Researcher: The target is a SecDF P1 head subdomain domain-containing protein from Bacteroidales.

Target sequence, possibly a single domain: MKTIYLILSICCTLLANGANKQDANGWYFITDSRTNAFDPSPIVTVADFEMLRIDSLLNTENTMTYVLTGKVKAGKIKTWADATEKATGKQIGFLYNGKIITAPQVNMKIENGNFLISSPELIEDREKILTIFEQLKKEMK

Starting binder: MSEAEKRAEKLKKTLREEGVDIKNVKVEERNDGPVVYVYPKDVSDLPKIADIAREFGFKRVVVDPDEEQ

Computed backbone of the complex, before any changes:
């Protein structure tokens, strides 16, 4: 009787582990712009971020807009530069909790490690920007 | 002290009077105008910080709870 319970406990643990793969929050190459399909090998993850800030700007229509601005750690600056060079003319996407929330086109190699997380859905939504910012700041620690 | 720096000192004072716990406020002069950096204890104060900074004429406000030099 006791041996049977031990075996069942081990099996349940193994099944739970096999069911919960998720891709880390971070930047990925977009492979299909129509569907936001992405290469699951991350360019950088949030653990690679050195800095993240909320940047707000009053636009020409007198409306406050919001973006997240950030920078990768010094050891990832070359990785970021190489990836943005490779992706020039293509898109990279920021994955947040299993969903690509922005997928900007890369127009040039970025050599200073800087990035921006913005989308039409976020730029006037202060509460959503705050929620994302707080979660990413936790993951950076 | 520049005009933007004077406004930033008034902004800091006003934010504290409105109950926002502010570690520091700094100004960076750029070609397209001043940028005010506000370092609150709690980023949840963003709406109040942004609204009051606009009243002081700042078009660009950067909010960061983790002040770094």
């Amino acid at each position: 009787m006791k041996t049977i319970y031990l075996i069942l406990s081990i099996c349940c643990t193994l099944l739970a582990n096999g069911a919960n793969k998720q891709d880390a929050n971070g930047w990925y190459f977009i492979t299909d712009s129509r569907t936001n399909a992405f290469d699951p090998s991350p360019i950088v993850t949030v653990a690679d971020f050195e800095m993240l800030r909320i940047d707000s700007l009053l636009n020409t229509e007198n409306t406050m807009t919001y973006v997240l601005t950030g920078k990768v750690k010094a050891g990832k600056i070359k990785t970021w530069a190489d990836a943005t060079e490779k992706a020039t003319g293509k898109q990279i996407g920021f994955l947040y909790n299993g969903k690509i929330i922005t997928a900007p086109q890369v127009n040039m190699k970025i050599e200073n490690g800087n990035f921006l997380i913005s989308s039409p859905e976020l730029i006037e939504d202060r509460e959503k920007i705050l929620t994302i910012f707080e979660q990413l700041k936790k993951e950076m620690k | 002290m520049s005009e933007a720096e004077k406004r930033a000192e008034k902004l800091k004072k006003t934010l504290r009077e409105e109950g926002v716990d502010i570690k520091n406020v700094k100004v960076e002069e750029r070609n397209d105008g001043p940028v005010v950096y506000v370092y609150p204890k709690d980023v949840s104060d963003l709406p109040k910080i942004a609204d009051i900074a606009r009243e002081f004429g700042f078009k660009r406000v950067v909010v960061d709870p983790d002040e770094e030099q």

Modeller: All structures and binding effects here are predicted, not measured.

Researcher: In the binder's third strand, Asp64 rests against the target's Arg53. What does D64Y do?

Modeller: Predicted affinity decreases sharply. The variant has no reliable bound pose, so its contacts are unknown. A small acidic side chain may suit the positive arginine better than a bulky, neutral ring.

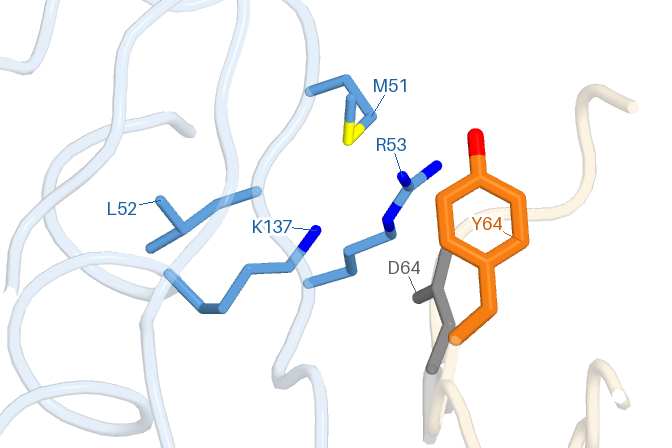
D64Y, with the old side chain gray, the new one orange, and target Met51, Leu52, Arg53 and Lys137 blue. Dashes in these pictures mark polar contacts in a single prediction; a bond that most other predictions lack is treated as absent in the text.

Researcher: On the same strand, Arg60 forms a salt bridge with target Asp55. What about R60N?

Modeller: It is a large predicted loss, and the binder's placement becomes uncertain. Asparagine is shorter and uncharged, so it probably cannot replace arginine's interactions.

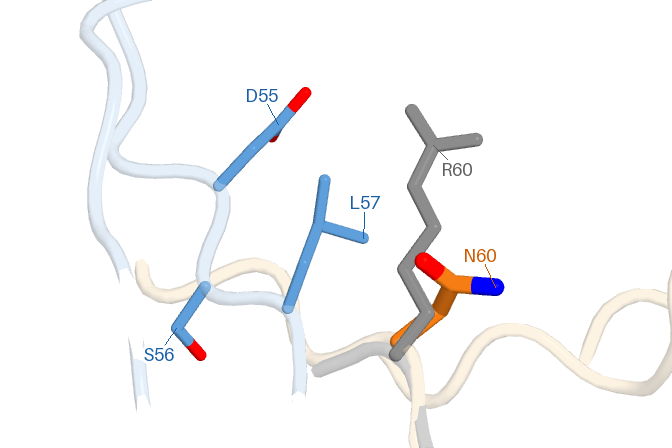
R60N beside target Asp55, Ser56 and Leu57.

Researcher: K59M changes a loop residue whose backbone hydrogen-bonds to that of target Leu58. How does it fare with D64T, beside target Arg53?

Modeller: The pair is computed to be strongly unfavorable, with no dependable pose. Losing the acid at binder position 64 could contribute, but the two effects cannot be separated.

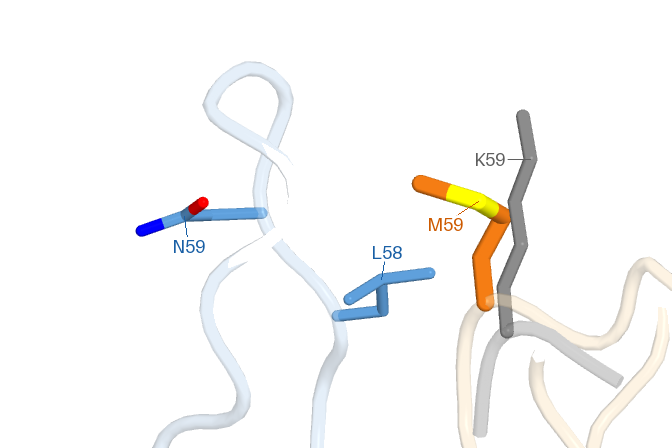
K59M near target Leu58 and Asn59.

Researcher: Suppose D64Y, next to target Arg53, comes with P65V, where the binder's loop proline lies against target Phe133?

Modeller: That variant is predicted to bind much more weakly, and no clear complex emerges. D64Y alone already does this, so we learn little about valine.

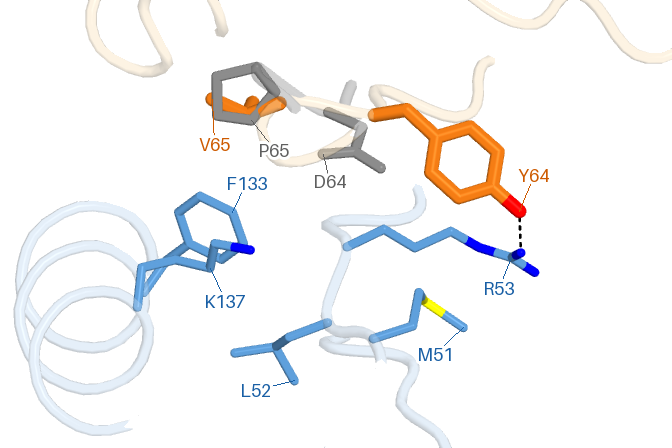
D64Y and P65V near target Arg53, Phe133 and Lys137.

Researcher: Asp66, in that binder loop, makes a salt bridge to target Lys137. What happens with D66L?

Modeller: It is expected to hurt badly. The binder cannot be placed with confidence, plausibly because leucine offers the lysine no opposite charge.

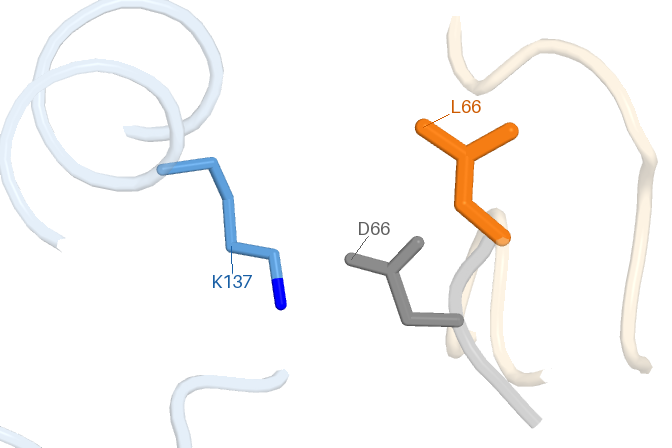
D66L beside target Lys137.

Researcher: Pro47 in the binder's second helix touches target Arg126, while Val61 in its third strand hydrogen-bonds through its backbone to target Ser56. What about P47V with V61N?

Modeller: Predicted affinity decreases steeply, leaving no trustworthy pose. Asparagine favors strands less than valine and might disturb the pairing with the target, though either mutation could be responsible.

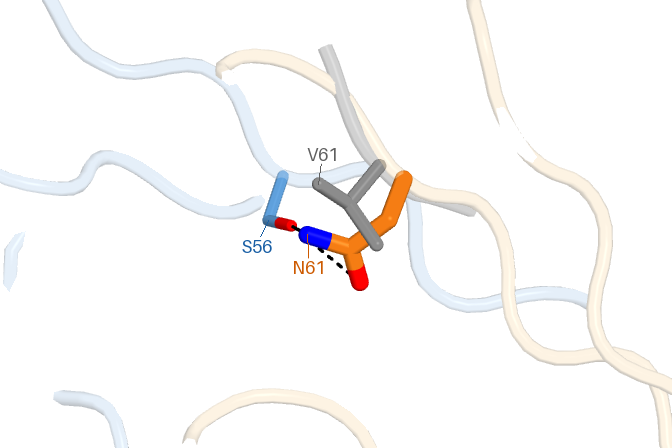
V61N beside target Ser56.

Researcher: And P47F alone, replacing that proline against target Arg126?

Modeller: It is a predicted gain, and this variant replaces the starting design as the parent. Phe47 contacts target Tyr66, Arg126, Glu127 and Leu130. Binder Ala50 now meets target Tyr66, and binder Lys59 leans on target Leu58. The broad ring probably buries enough surface to outweigh a lost salt bridge between binder Asp51 and target Arg126.

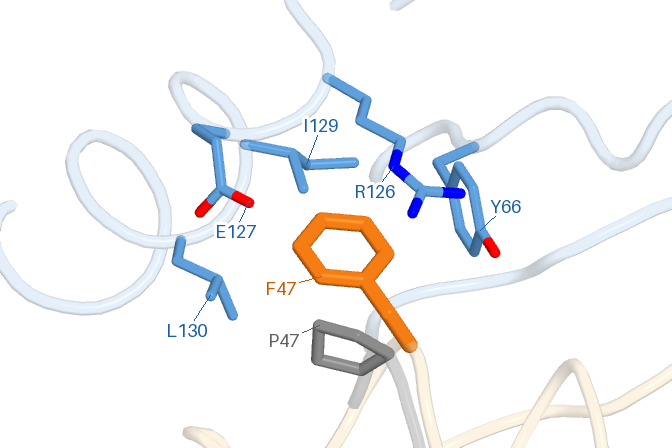
P47F among target Tyr66, Arg126, Glu127 and Leu130.

Researcher: In this parent, Arg60 lies along target Leu57. How does R60S compare?

Modeller: It is computed to be highly unfavorable. Serine only grazes target Ser56 and Leu57, suggesting that arginine's length matters. Target Arg53 also loses a salt bridge with binder Asp64 and ends up near the binder's similarly charged Arg30.

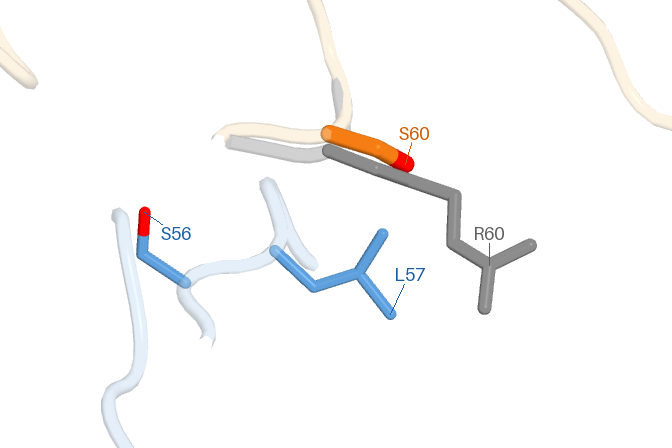
R60S beside target Ser56 and Leu57.

Researcher: Leu46, in the binder's second helix, nestles against target Ile54, Tyr66 and Leu130. What does L46F do?

Modeller: Predicted affinity decreases greatly. The ring keeps the first two contacts but loses target Leu130, and binder Ala50 leaves target Tyr66, although binder Asp51 regains its salt bridge. Phenylalanine probably has a poor shape for this hydrophobic spot.

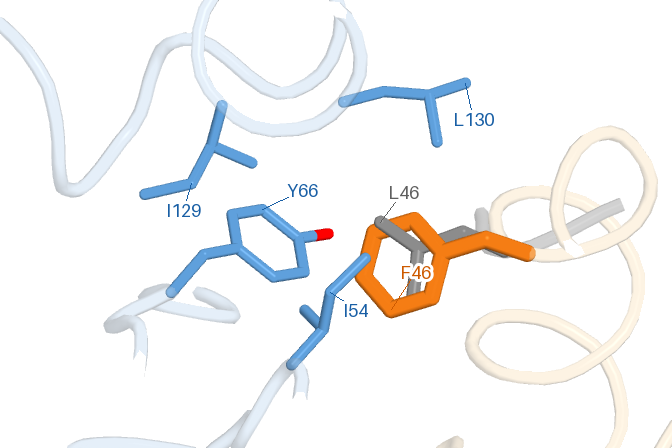
L46F among target Ile54, Tyr66, Ile129 and Leu130.

Researcher: What if S44F, at a loop serine that just brushes target Leu130, accompanies R60K, at the arginine against target Leu57?

Modeller: Together they are expected to hurt severely, and the bound arrangement is unresolved. Keeping the positive charge is not enough in this pair, but the added ring could equally be at fault.

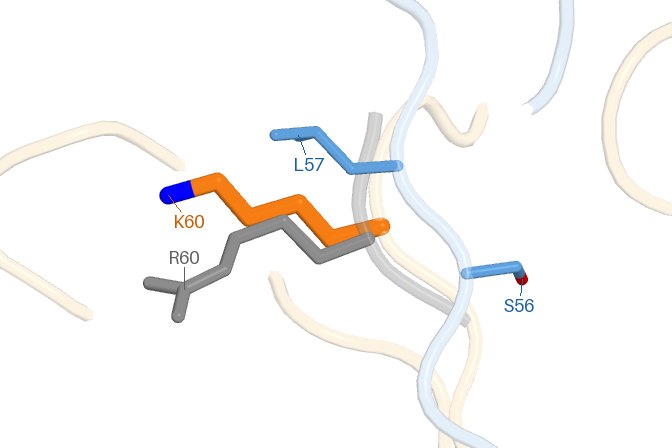
R60K near target Ser56 and Leu57.

Researcher: L46M alters the leucine against target Ile54, Tyr66 and Leu130, and D64G removes the acid paired with target Arg53. What is their joint effect?

Modeller: A large predicted loss, with no credible pose. Methionine lacks leucine's branching, while glycine gives up the charge and may loosen the strand. Either could matter.

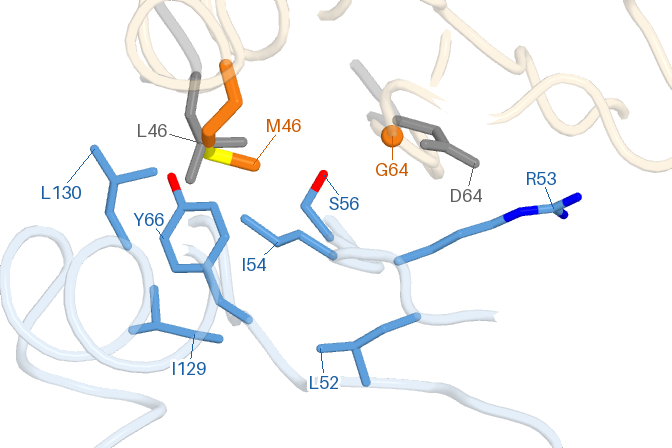
L46M and D64G with target Arg53, Ile54, Tyr66 and Leu130.

Researcher: Glu18, in the binder's first helix, has no consistent target contact, whereas its Phe47 touches target Tyr66, Arg126, Glu127 and Leu130. What about E18K with F47N?

Modeller: This variant is predicted to bind far more weakly, and its position on the target is uncertain. Trading the ring for a small polar group seems the likelier cause, though that mutation is not isolated.

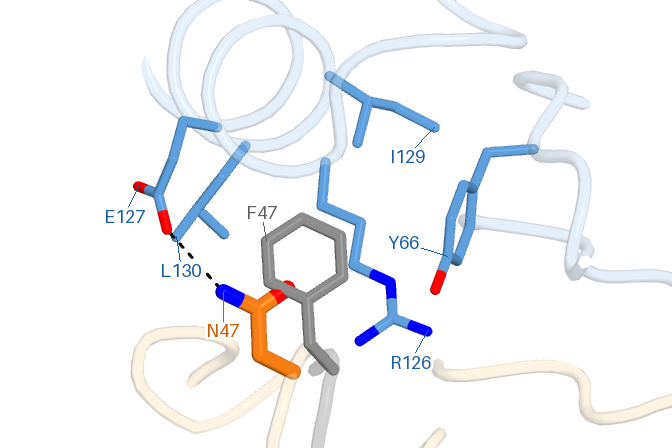
F47N among target Tyr66, Arg126, Glu127 and Leu130.

Researcher: Arg54, in the binder's second helix, touches target Leu58 and Asn62 and hydrogen-bonds to the latter's backbone. How does R54K fare with E68P, at a loop position lacking stable target contact?

Modeller: Predicted affinity increases, and both mutations join the parent. Lys54 keeps the hydrogen bond and the contact with target Leu58, while its other packing shifts from target Asn62 to Met64. Binder Asp64 gains a salt bridge to target Lys137. Lysine may fit better, or Pro68, still without a steady contact, may stiffen the binder's tail; neither can take sole credit.

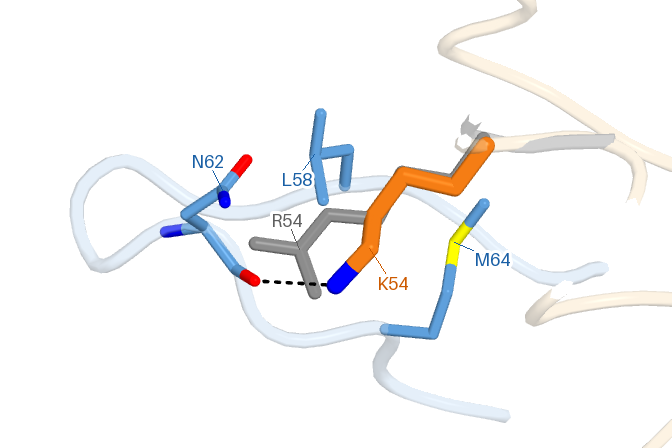
R54K beside target Leu58, Asn62 and Met64.

Researcher: Binder Asp64 now touches target Arg53 and pairs with target Lys137. What does D64G do alone?

Modeller: It is computed to be very unfavorable. Glycine hardly reaches target Arg53 and cannot form the salt bridge, and binder Val43 loses contact with target Glu134. This suggests that the two basic target residues favor an acid between them.

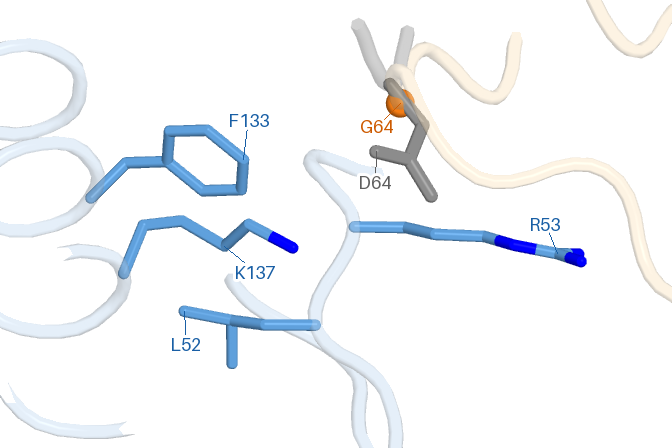
D64G near target Arg53, Phe133 and Lys137.

Researcher: Asp42, in a binder loop, sits near another negative charge, target Glu134. What comes of D42R?

Modeller: Predicted affinity is essentially unchanged, so the parent stays. The like-charge pairing disappears, but Arg42 finds no lasting partner. Any original repulsion is probably weak.

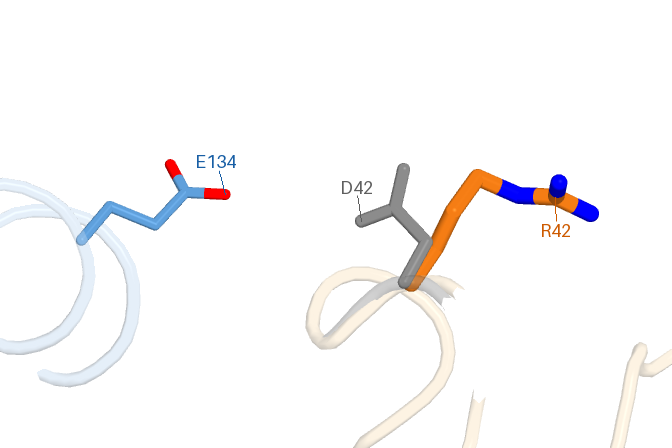
D42R near target Glu134.

Researcher: Val63, in the binder's third strand, shares a backbone hydrogen bond with target Ile54. And V63I?

Modeller: It is expected to hurt. The hydrogen bond survives and some contacts even appear elsewhere, including binder Pro65 against target Lys137, so the contacts do not explain the result.

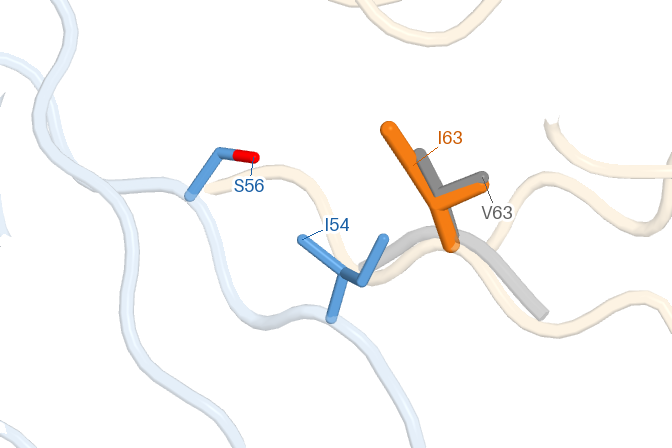
V63I beside target Ile54 and Ser56.

Researcher: Ala50, in the binder's second helix, touches target Tyr66. What does A50V do?

Modeller: The variant is predicted to bind more tightly and becomes the parent. Val50 reaches both Met64 and Tyr66 on the target, and binder Lys54 settles against target Asn62. The extra methyl groups likely fill spare hydrophobic space.

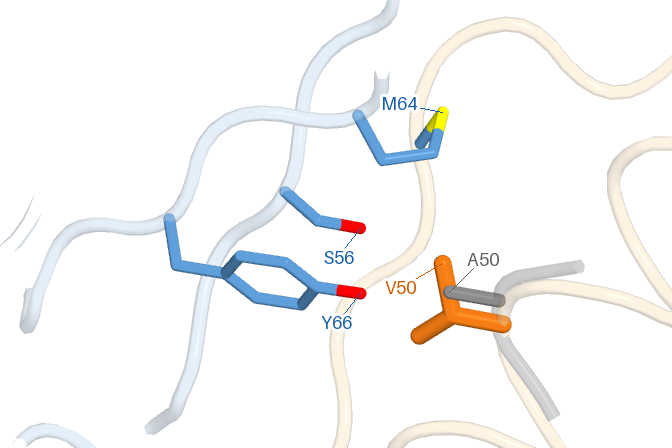
A50V among target Ser56, Met64 and Tyr66.

Researcher: With that valine against target Met64 and Tyr66, what about V50L?

Modeller: It is a large predicted loss. Leu50 retains only target Tyr66, which binder Leu46 and Phe47 both lose, and binder Lys54 no longer hydrogen-bonds to target Asn62. The longer side chain may prop the helix away.

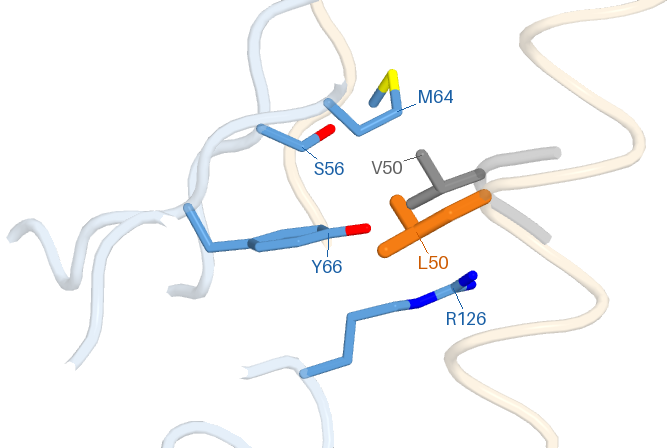
V50L among target Ser56, Met64, Tyr66 and Arg126.

Researcher: The parent's loop residue Asp42 now has no persistent target contact. How does D42T fare?

Modeller: It is computed to be about neutral and is not kept. Threonine makes no regular contact either, so this side chain probably contributes little.

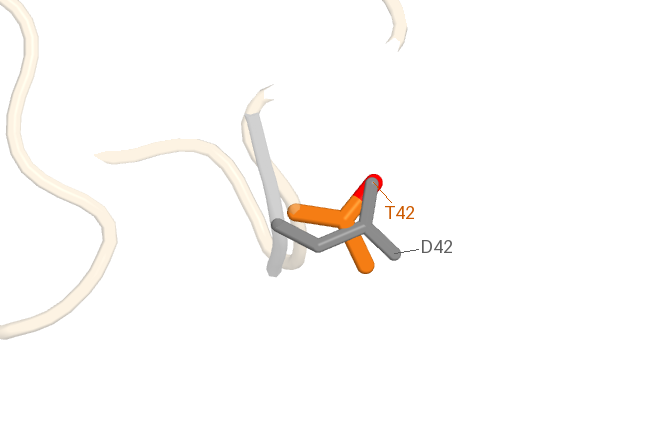
D42T, with no target residue close enough to be drawn.

Researcher: Which design is best overall?

Modeller: The one carrying P47F, A50V, R54K and E68P, which is predicted to bind much more tightly than the start.

Final binder: MSEAEKRAEKLKKTLREEGVDIKNVKVEERNDGPVVYVYPKDVSDLFKIVDIAKEFGFKRVVVDPDEPQ

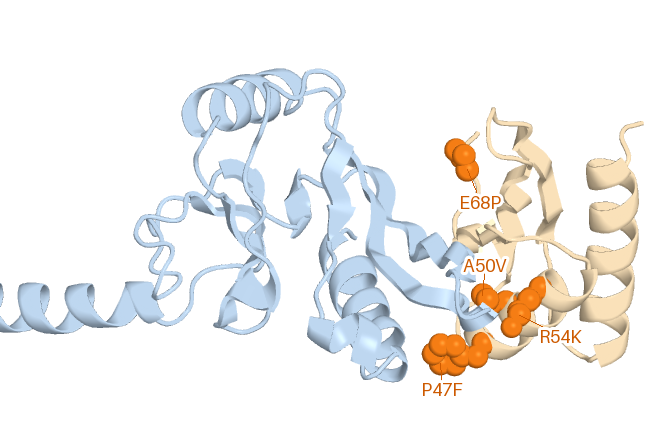
The final complex, with the target pale blue, the binder pale orange, and side chains that differ from the start as orange spheres.

Researcher: What does this target want from a binder?

Modeller: The predictions favor a paired strand beside a closely fitted helix. Binder Lys59, Val61 and Val63 make backbone hydrogen bonds with target Leu58, Ser56 and Ile54. Around them, the binder does best with a long, positive Arg60 against target Asp55 and Leu57, acidic Asp64 between target Arg53 and Lys137, and acidic Asp66 facing that same lysine. Binder Val43 and Pro65 cover target Phe133.

On the binder's helix, the predictions favor hydrophobic side chains sized to each site: leucine at 46 against target Ile54, Tyr66 and Leu130, an aromatic ring at 47 reaching target Tyr66, Arg126 and Leu130, and valine at 50 against target Met64 and Tyr66. Binder Lys54, favored together with Pro68, hydrogen-bonds to the backbone of target Asn62.

They disfavor removing the binder's acids at 64 and 66, shortening its Arg60, or adding bulk with phenylalanine at 46, leucine at 50 or isoleucine at 63. The salt bridge from binder Asp51 to target Arg126 appears dispensable, and changing the charge at binder position 42 makes little predicted difference.